Q: The target is an anti-sigma factor antagonist from Streptomyces: MPETTHTWPTPCSPARRVGGTTVLELRGEIDIRTAPFVAARLDALTSCPRPDLVLDLRGTTFIDCAGIGVLCRARNRVLARHGRLRLVSTDPRFPRILRAVHLADVFDVWTRLPETATGPVAVAG

The starting design is a 71-residue minibinder: SDDDKRFLEYLKRLFELYKEKGKLSSEDVEYLQRIIDNAEDVLDNGDDAEERRRVKIYAMSVLRELVDDDN

Predicted starting complex, target first:
Amino acid sequence: MPETTHTWPTPCSPARRVGGTTVLELRGEIDIRTAPFVAARLDALTSCPRPDLVLDLRGTTFIDCAGIGVLCRARNRVLARHGRLRLVSTDPRFPRILRAVHLADVFDVWTRLPETATGPVAVAG
Amino acid sequence: SDDDKRFLEYLKRLFELYKEKGKLSSEDVEYLQRIIDNAEDVLDNGDDAEERRRVKIYAMSVLRELVDDDN
């Protein structure tokens, strides 16, 4: 069954698991029109105990107030379940946006995938 | 609403002023234009009063942040 981003007007790729870590790649605009879809995906991915989630934002081109709200909701859900949320962004504007909305110290922002999200390839023998 | 229209006019006027003063890089001008367009869309089409309030605060906060860093 094909899994493609061009089939749906969605900003998300299918989530993947690397060990106990779930990686969700977001692409394009995360805004008022796409935020409900992203929120639904994140709600599902943060419903387990101790969710360990990496949101890869490197493919995003724009985020609005609704998009920030989606990130805050996911963080709150993760914290309530004693999990971990890490964001990956290489856009120097993203930390400035977080500062503008008083969230500079709220998110764990990385410039590359954490090693737990790159996972060693299991090699037999 | 009339308040939303006045807000948009004010936001756009500030944006034009800071562009004219050279307070914004060309990349920041492009991004702020998208922020303003997004805010206008939400205010024109949004049903939720809190959402409309949050988008206004967000747009102004980002504008001020990007200008401040260029000073």

How does it sit on the target?

A: All structures and outcomes here are predicted from models of the complex, not measured. On the binder's second helix, Y31, R34, I35 and N38 gather around the target's loop residue F62. On its third helix, Y58 lies against a largely hydrophobic patch, while E65, L66 and D69 face a target helix bearing R93, R96 and R99.

Q: What happens with R to I at position 34 and E to Q at position 51?

A: Binder R34 forms a salt bridge with target E29, hydrogen-bonds to T61 and rests against F62, while binder E51 grazes target I32. The variant ranks far lower than the start. Q51 sits closer against I32, but I34 keeps only the F62 contact. Losing arginine's polar bonds is the likely cost, though the mutations are not separated.

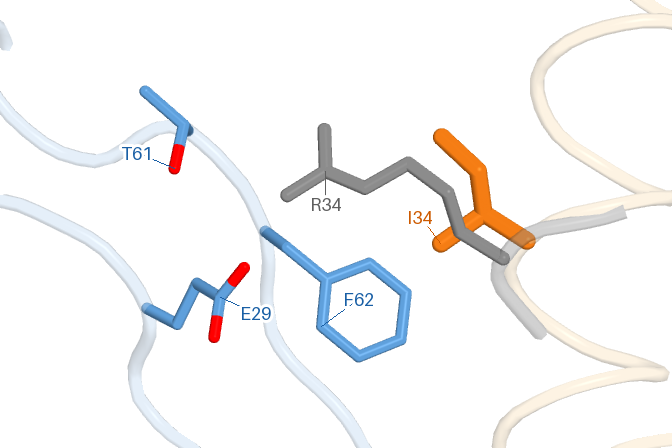
R to I at position 34, with the old side chain gray, the new one orange and target E29, T61 and F62 blue. Only one of the repeated predictions is pictured each time, with dashes for its possible hydrogen bonds; only those that persist from model to model count as bonds in the text.

Q: And R to L at position 34, with E to Y at position 65?

A: This again replaces the partner of target E29 and T61, along with a glutamate that touches target R96 and A100 and pairs with R99. It ranks lower. Y65 retains those neighbors and hydrogen-bonds to R99, but L34 reaches only F62, plausibly because leucine cannot supply arginine's charge or hydrogen bonds.

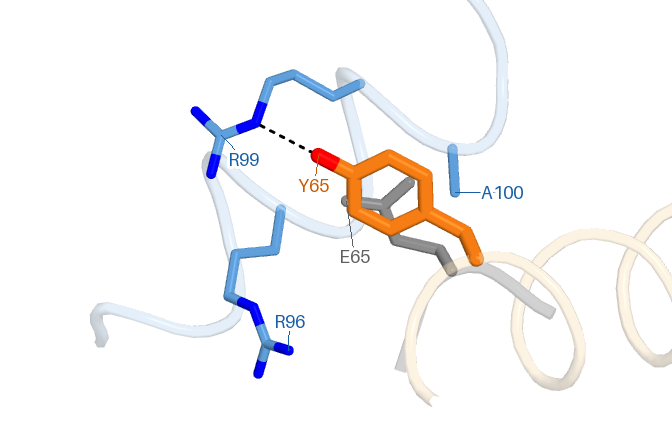
E to Y at position 65, beside target R96, R99 and A100.

Q: What about I to L at position 35 and N to F at position 38?

A: Both original residues touch target F62, and N38 also hydrogen-bonds to target D64. Together the mutations rank far lower. The new side chains keep the same neighbors, but phenylalanine cannot make that hydrogen bond, which may contribute.

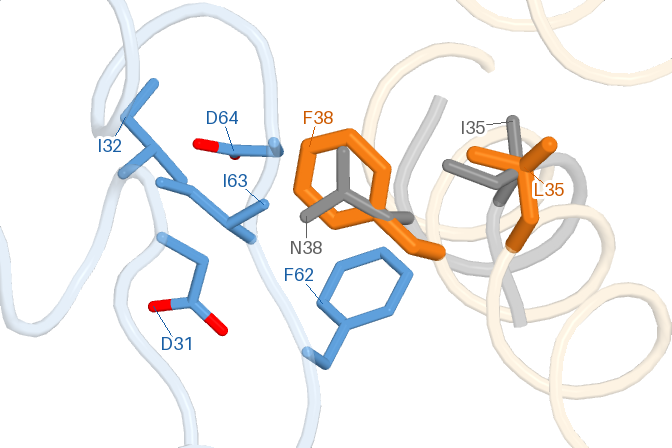
N to F at position 38 and I to L at position 35, near target D31, I32, F62, I63 and D64.

Q: How does D to E at position 28 fare?

A: D28, on the binder's second helix, forms a salt bridge with target R93. Glutamate ranks lower. It pairs with target R96 instead, suggesting that the extra length steers the charge to a less useful partner.

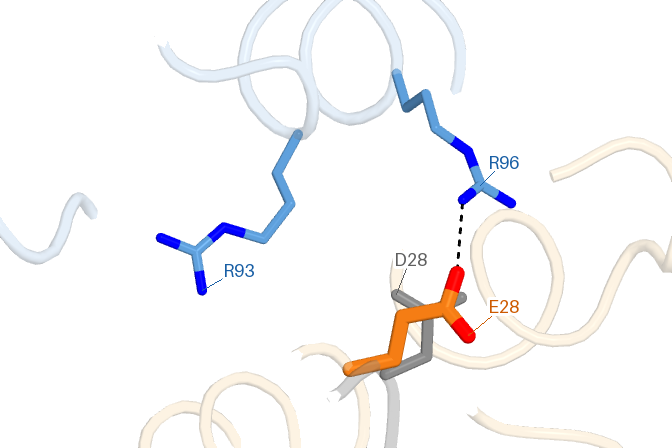
D to E at position 28, with target R93 and R96.

Q: What comes of V to F at position 55 and E to P at position 65?

A: On the binder's third helix, V55 brushes target C65 and E65 pairs with target R99. This variant ranks far lower and has no reliable placement on the target. Proline may disrupt the helix, and phenylalanine may crowd the interface.

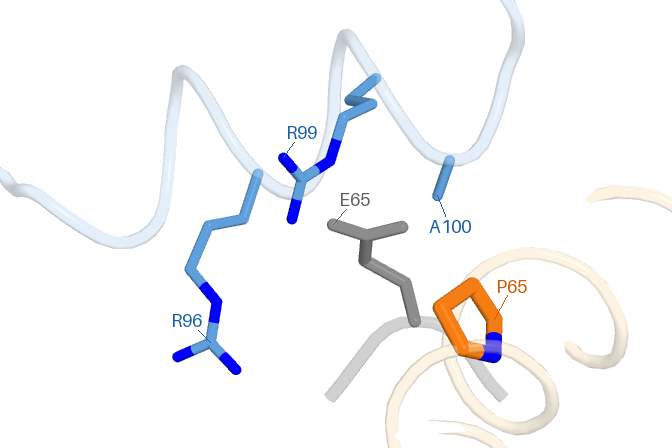
E to P at position 65, overlaid on the earlier design's pose beside target R96, R99 and A100.

Q: And E to I at position 51 with E to F at position 65?

A: The first glutamate skims target I32, and the second bridges to target R99. The result ranks far lower. I51 remains peripheral, while F65 touches R96, R99 and A100 without a salt bridge. Binder L66 also loses its backbone hydrogen bond to R96, so the third helix may sit less well.

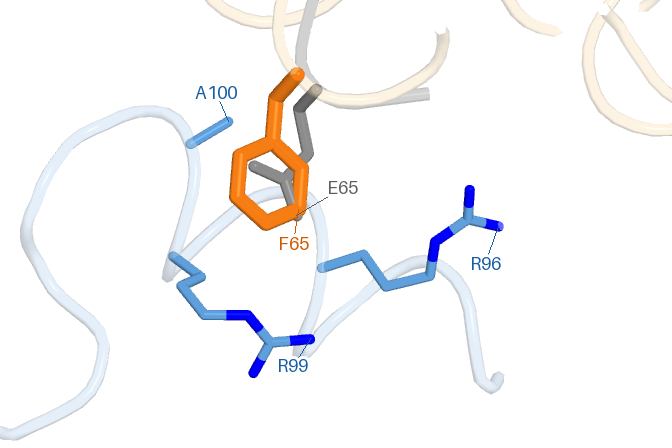
E to F at position 65, facing target R96, R99 and A100.

Q: What about Y to Q at position 31 and D to N at position 69?

A: Binder Y31 lies against target F62, R93 and I97 and hydrogen-bonds to the I63 backbone. Binder D69 pairs with target R96. Replacing both ranks far lower. Q31 touches only R93 and N69 hardly reaches R96, so lost ring contacts and lost charge could both matter.

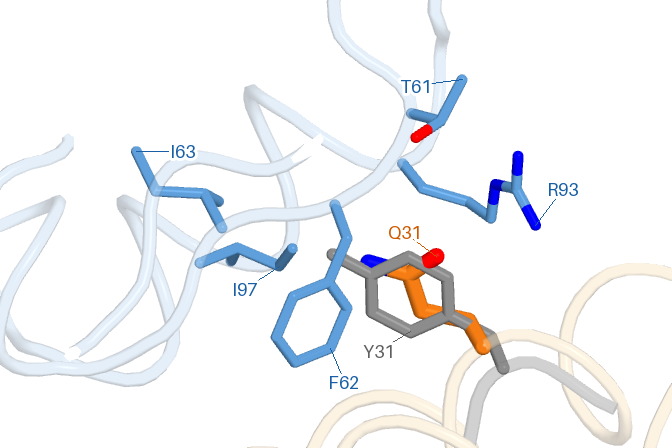
Y to Q at position 31, among target T61, F62, I63, R93 and I97.

Q: What does N to H at position 38 do alone?

A: The asparagine touches target F62 and hydrogen-bonds to D64. With histidine, the design ranks far lower. H38 meets target D31 and F62 but leaves D64, and binder R34 loses a hydrogen bond to target T61. Polarity alone is apparently insufficient without the right geometry.

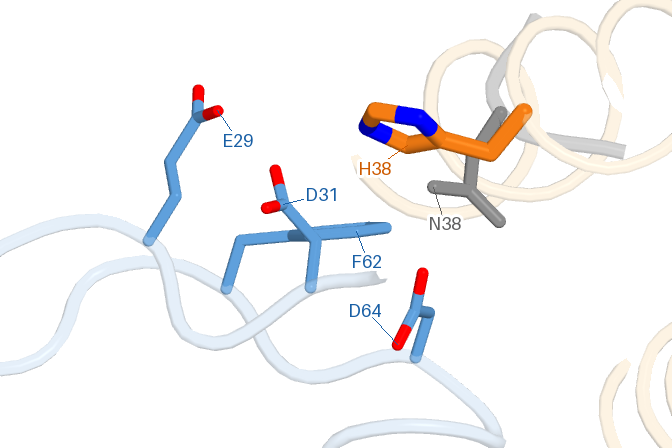
N to H at position 38, with target E29, D31, F62 and D64.

Q: And Y to F at position 31?

A: This removes the hydroxyl that bonds to the target's I63 backbone. The variant ranks lower. The ring still meets target F62, R93 and I97, but binder R34 and Y58 each lose some contact, suggesting that the hydroxyl helps align the wider interface.

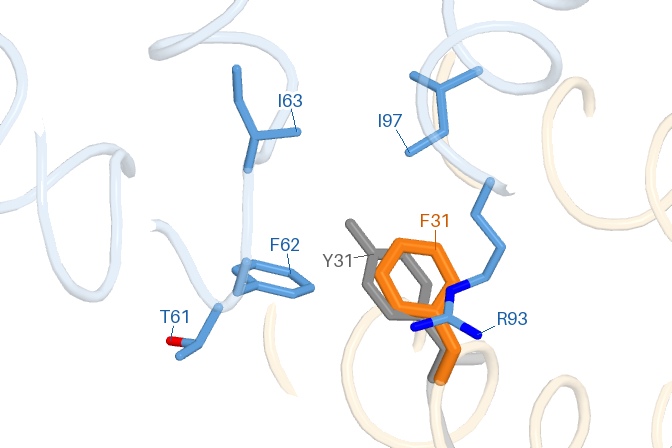
Y to F at position 31, beside target T61, F62, I63, R93 and I97.

Q: How about R to F at position 34 with N to S at position 38?

A: The original pair bonds to target E29, T61 and D64. The new pair ranks far lower, and its position on the target is uncertain. Losing polar anchors on these loops is a plausible cause.

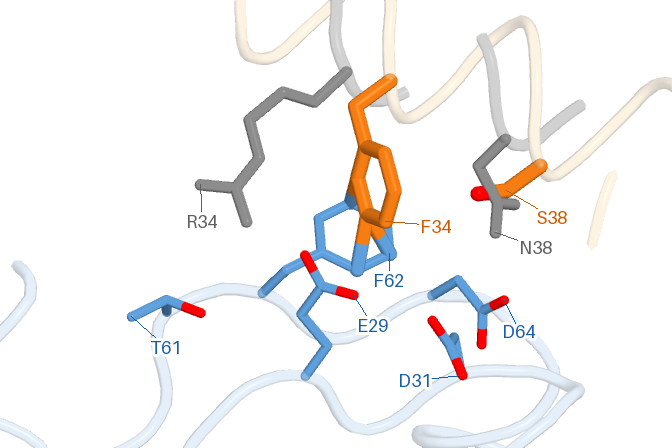
R to F at position 34 and N to S at position 38, with target E29, D31, T61, F62 and D64.

Q: What follows from E to D at position 65?

A: The glutamate lies along target R96, R99 and A100, pairing with R99. Aspartate ranks far lower. It keeps the salt bridge and the A100 contact but no longer lies along the arginines, and binder D28 loses its bridge to target R93. Side-chain length seems to matter here.

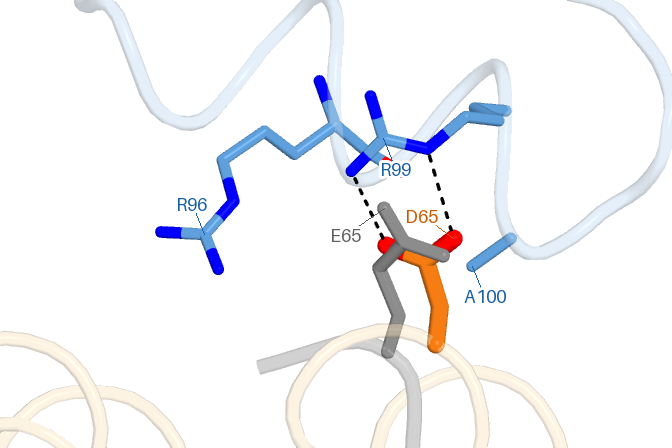
E to D at position 65, near target R96, R99 and A100.

Q: And Y to Q at position 58?

A: The tyrosine hydrogen-bonds to the target's I63 backbone and nestles among D64, C65, I68, I97 and V101. Glutamine ranks far lower, with no dependable bound arrangement. It probably cannot fill this mostly nonpolar site as the ring does.

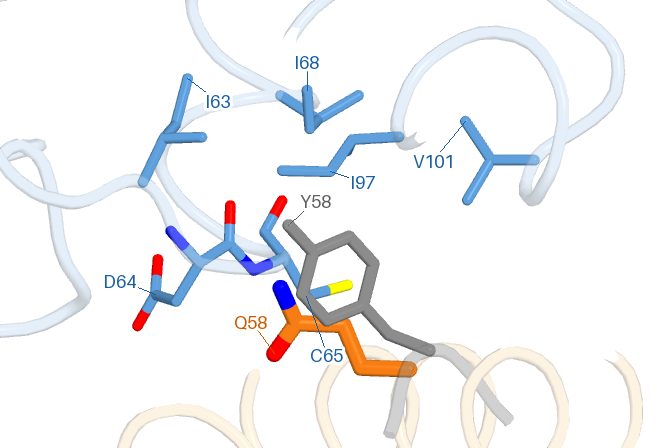
Y to Q at position 58, overlaid on the earlier design's pose among target I63, D64, C65, I68, I97 and V101.

Q: What about Y to V at position 58 with S to M at position 61?

A: That replaces the same tyrosine and a serine touching target A100. This too ranks far lower, and the model cannot place it with confidence. Valine is hydrophobic but likely too short, while methionine's part is unclear.

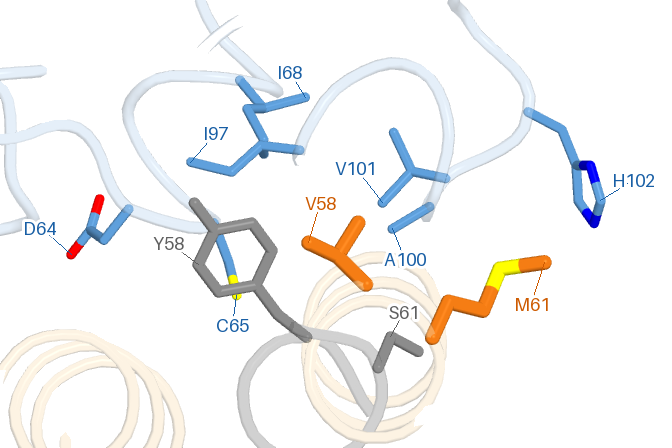
Y to V at position 58 and S to M at position 61, with target D64, C65, I68, I97, A100, V101 and H102.

Q: How does V to T at position 62 compare?

A: This valine, on the binder's third helix, only grazes target A100. The variant ranks far lower. Threonine grazes A100 too, so the local contacts do not explain the drop. Binder R34 and N38 lose contacts with the target loop, hinting at an indirect shift.

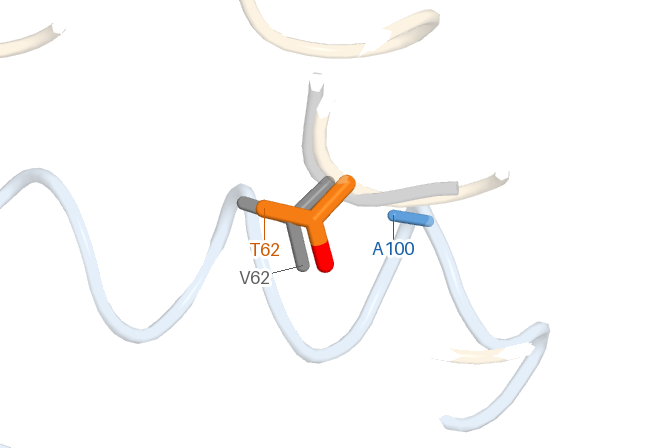
V to T at position 62, next to target A100.

Q: And L to F at position 66?

A: The leucine rests against target R93 and R96, with a backbone hydrogen bond to R96. Phenylalanine ranks far higher, making this variant the current lead. F66 keeps those contacts and also reaches target I97. Binder D70 gains a salt bridge to R96, while binder D28 loses its bridge to R93. The larger ring probably fills the space between I97 and the arginines' nonpolar stems.

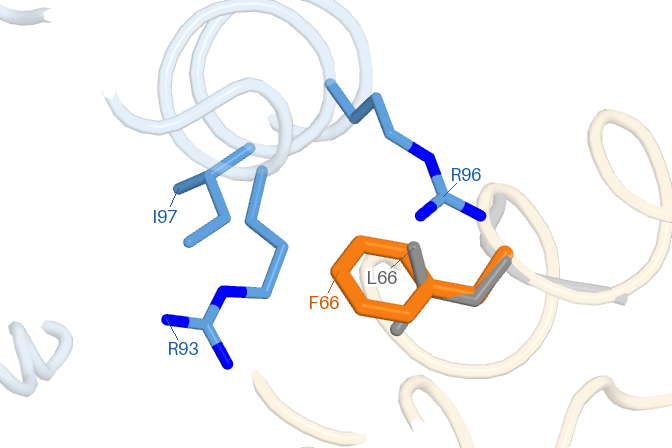
L to F at position 66, against target R93, R96 and I97.

Q: With F66 carried forward, what does N to Y at position 38 do?

A: It replaces the amide that touches target F62 and bonds to D64. The variant ranks far lower than the current lead. No trustworthy pose emerges, perhaps because tyrosine is too bulky for this spot.

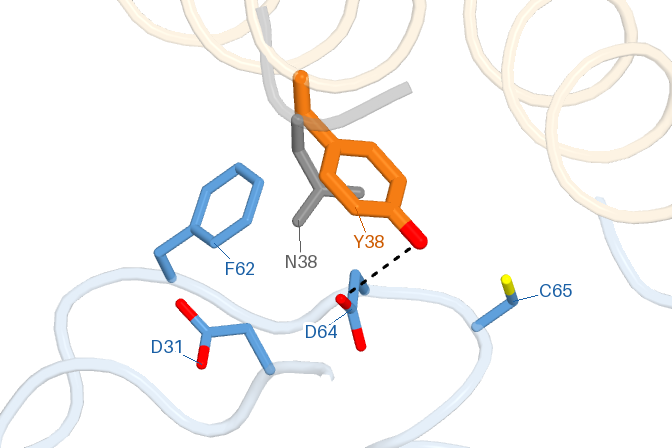
N to Y at position 38, with target D31, F62, D64 and C65.

Q: What about Y to T at position 31 and V to T at position 62?

A: Binder Y31 contacts target F62, I63, R93 and I97, and binder V62 now brushes I97 and A100. The pair of threonines ranks far lower. Binder T31 makes only a hydrogen bond to R93, and T62 skims A100. The missing ring probably hurts, but T62 is already costly alone in the starting design.

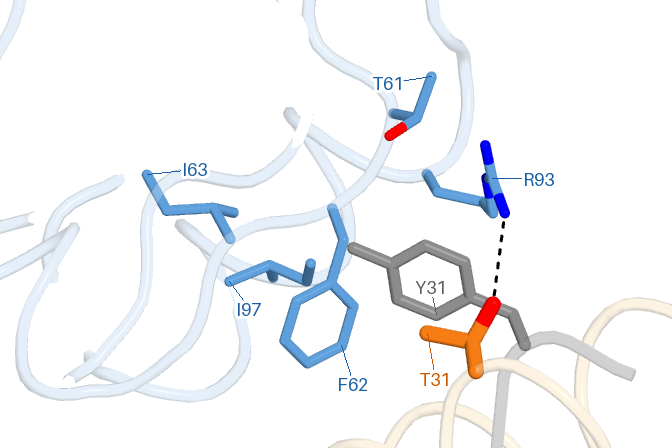
Y to T at position 31, near target T61, F62, I63, R93 and I97.

Q: And E to R at position 51 with D to N at position 69?

A: In the current lead, E51 leans on target I32, and D69 forms salt bridges with target R96 and R99. This combination ranks lower. R51 keeps the I32 contact, but N69 scarcely meets either arginine, and binder D70 loses its bridge to R96. The lost charge pairing is the likelier cause.

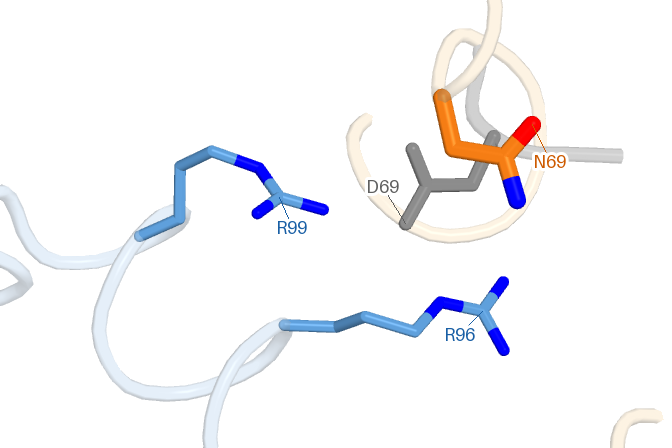
D to N at position 69, with target R96 and R99.

Q: What happens with G to Y at position 46 and E to Q at position 65?

A: G46, in a binder loop, has no consistent target contact. Binder E65 touches target R96 and A100 and pairs with R99. The variant ranks higher and becomes the current lead. Y46 reaches target I32, Q65 lies against R99 and A100 without a salt bridge, and binder R54 now meets target C65. Tyrosine may extend the hydrophobic interface while glutamine preserves glutamate's reach, but neither can be credited alone.

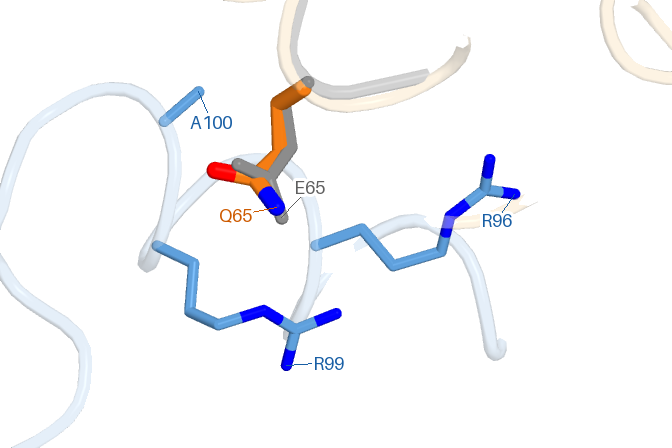
E to Q at position 65, beside target R96, R99 and A100.

Q: Which design is best overall?

A: The one carrying Y46, Q65 and F66, which ranks far higher than the start and has a confidently predicted interface: SDDDKRFLEYLKRLFELYKEKGKLSSEDVEYLQRIIDNAEDVLDNYDDAEERRRVKIYAMSVLRQFVDDDN

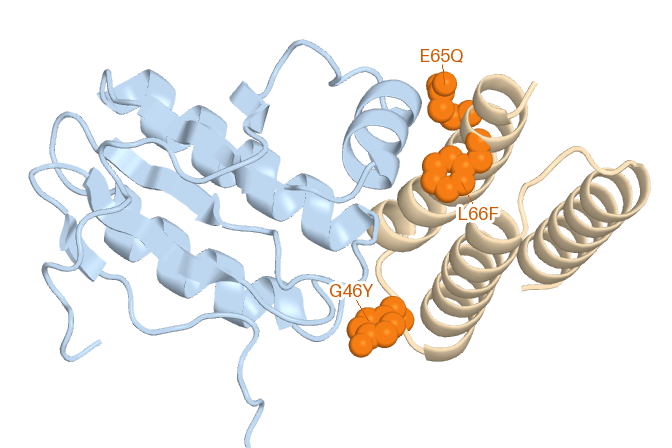
The whole final complex, with the target pale blue, the binder pale orange and side chains that differ from the start as orange spheres.

Q: What does this target want from a binder?

A: The predictions favor an aromatic core: tyrosines at binder positions 31 and 58, which cover hydrophobic surface and bond to the target's I63 backbone, and phenylalanine at 66, which joins them against target I97. Along the target loops, they favor a compact asparagine at binder position 38 for D64, and arginine at 34 for E29 and T61, although the evidence at 34 comes only from paired mutations.

Facing the target's arginines, they favor aspartate at binder position 28 and probably at 69. Position 65 seems to need reach more than charge, since glutamine is accepted alongside a tyrosine at 46 that covers target I32. The predictions argue against removing the core rings, putting a ring at 38, shortening the side chain at 65, or making position 62 polar, however little its valine touches the target.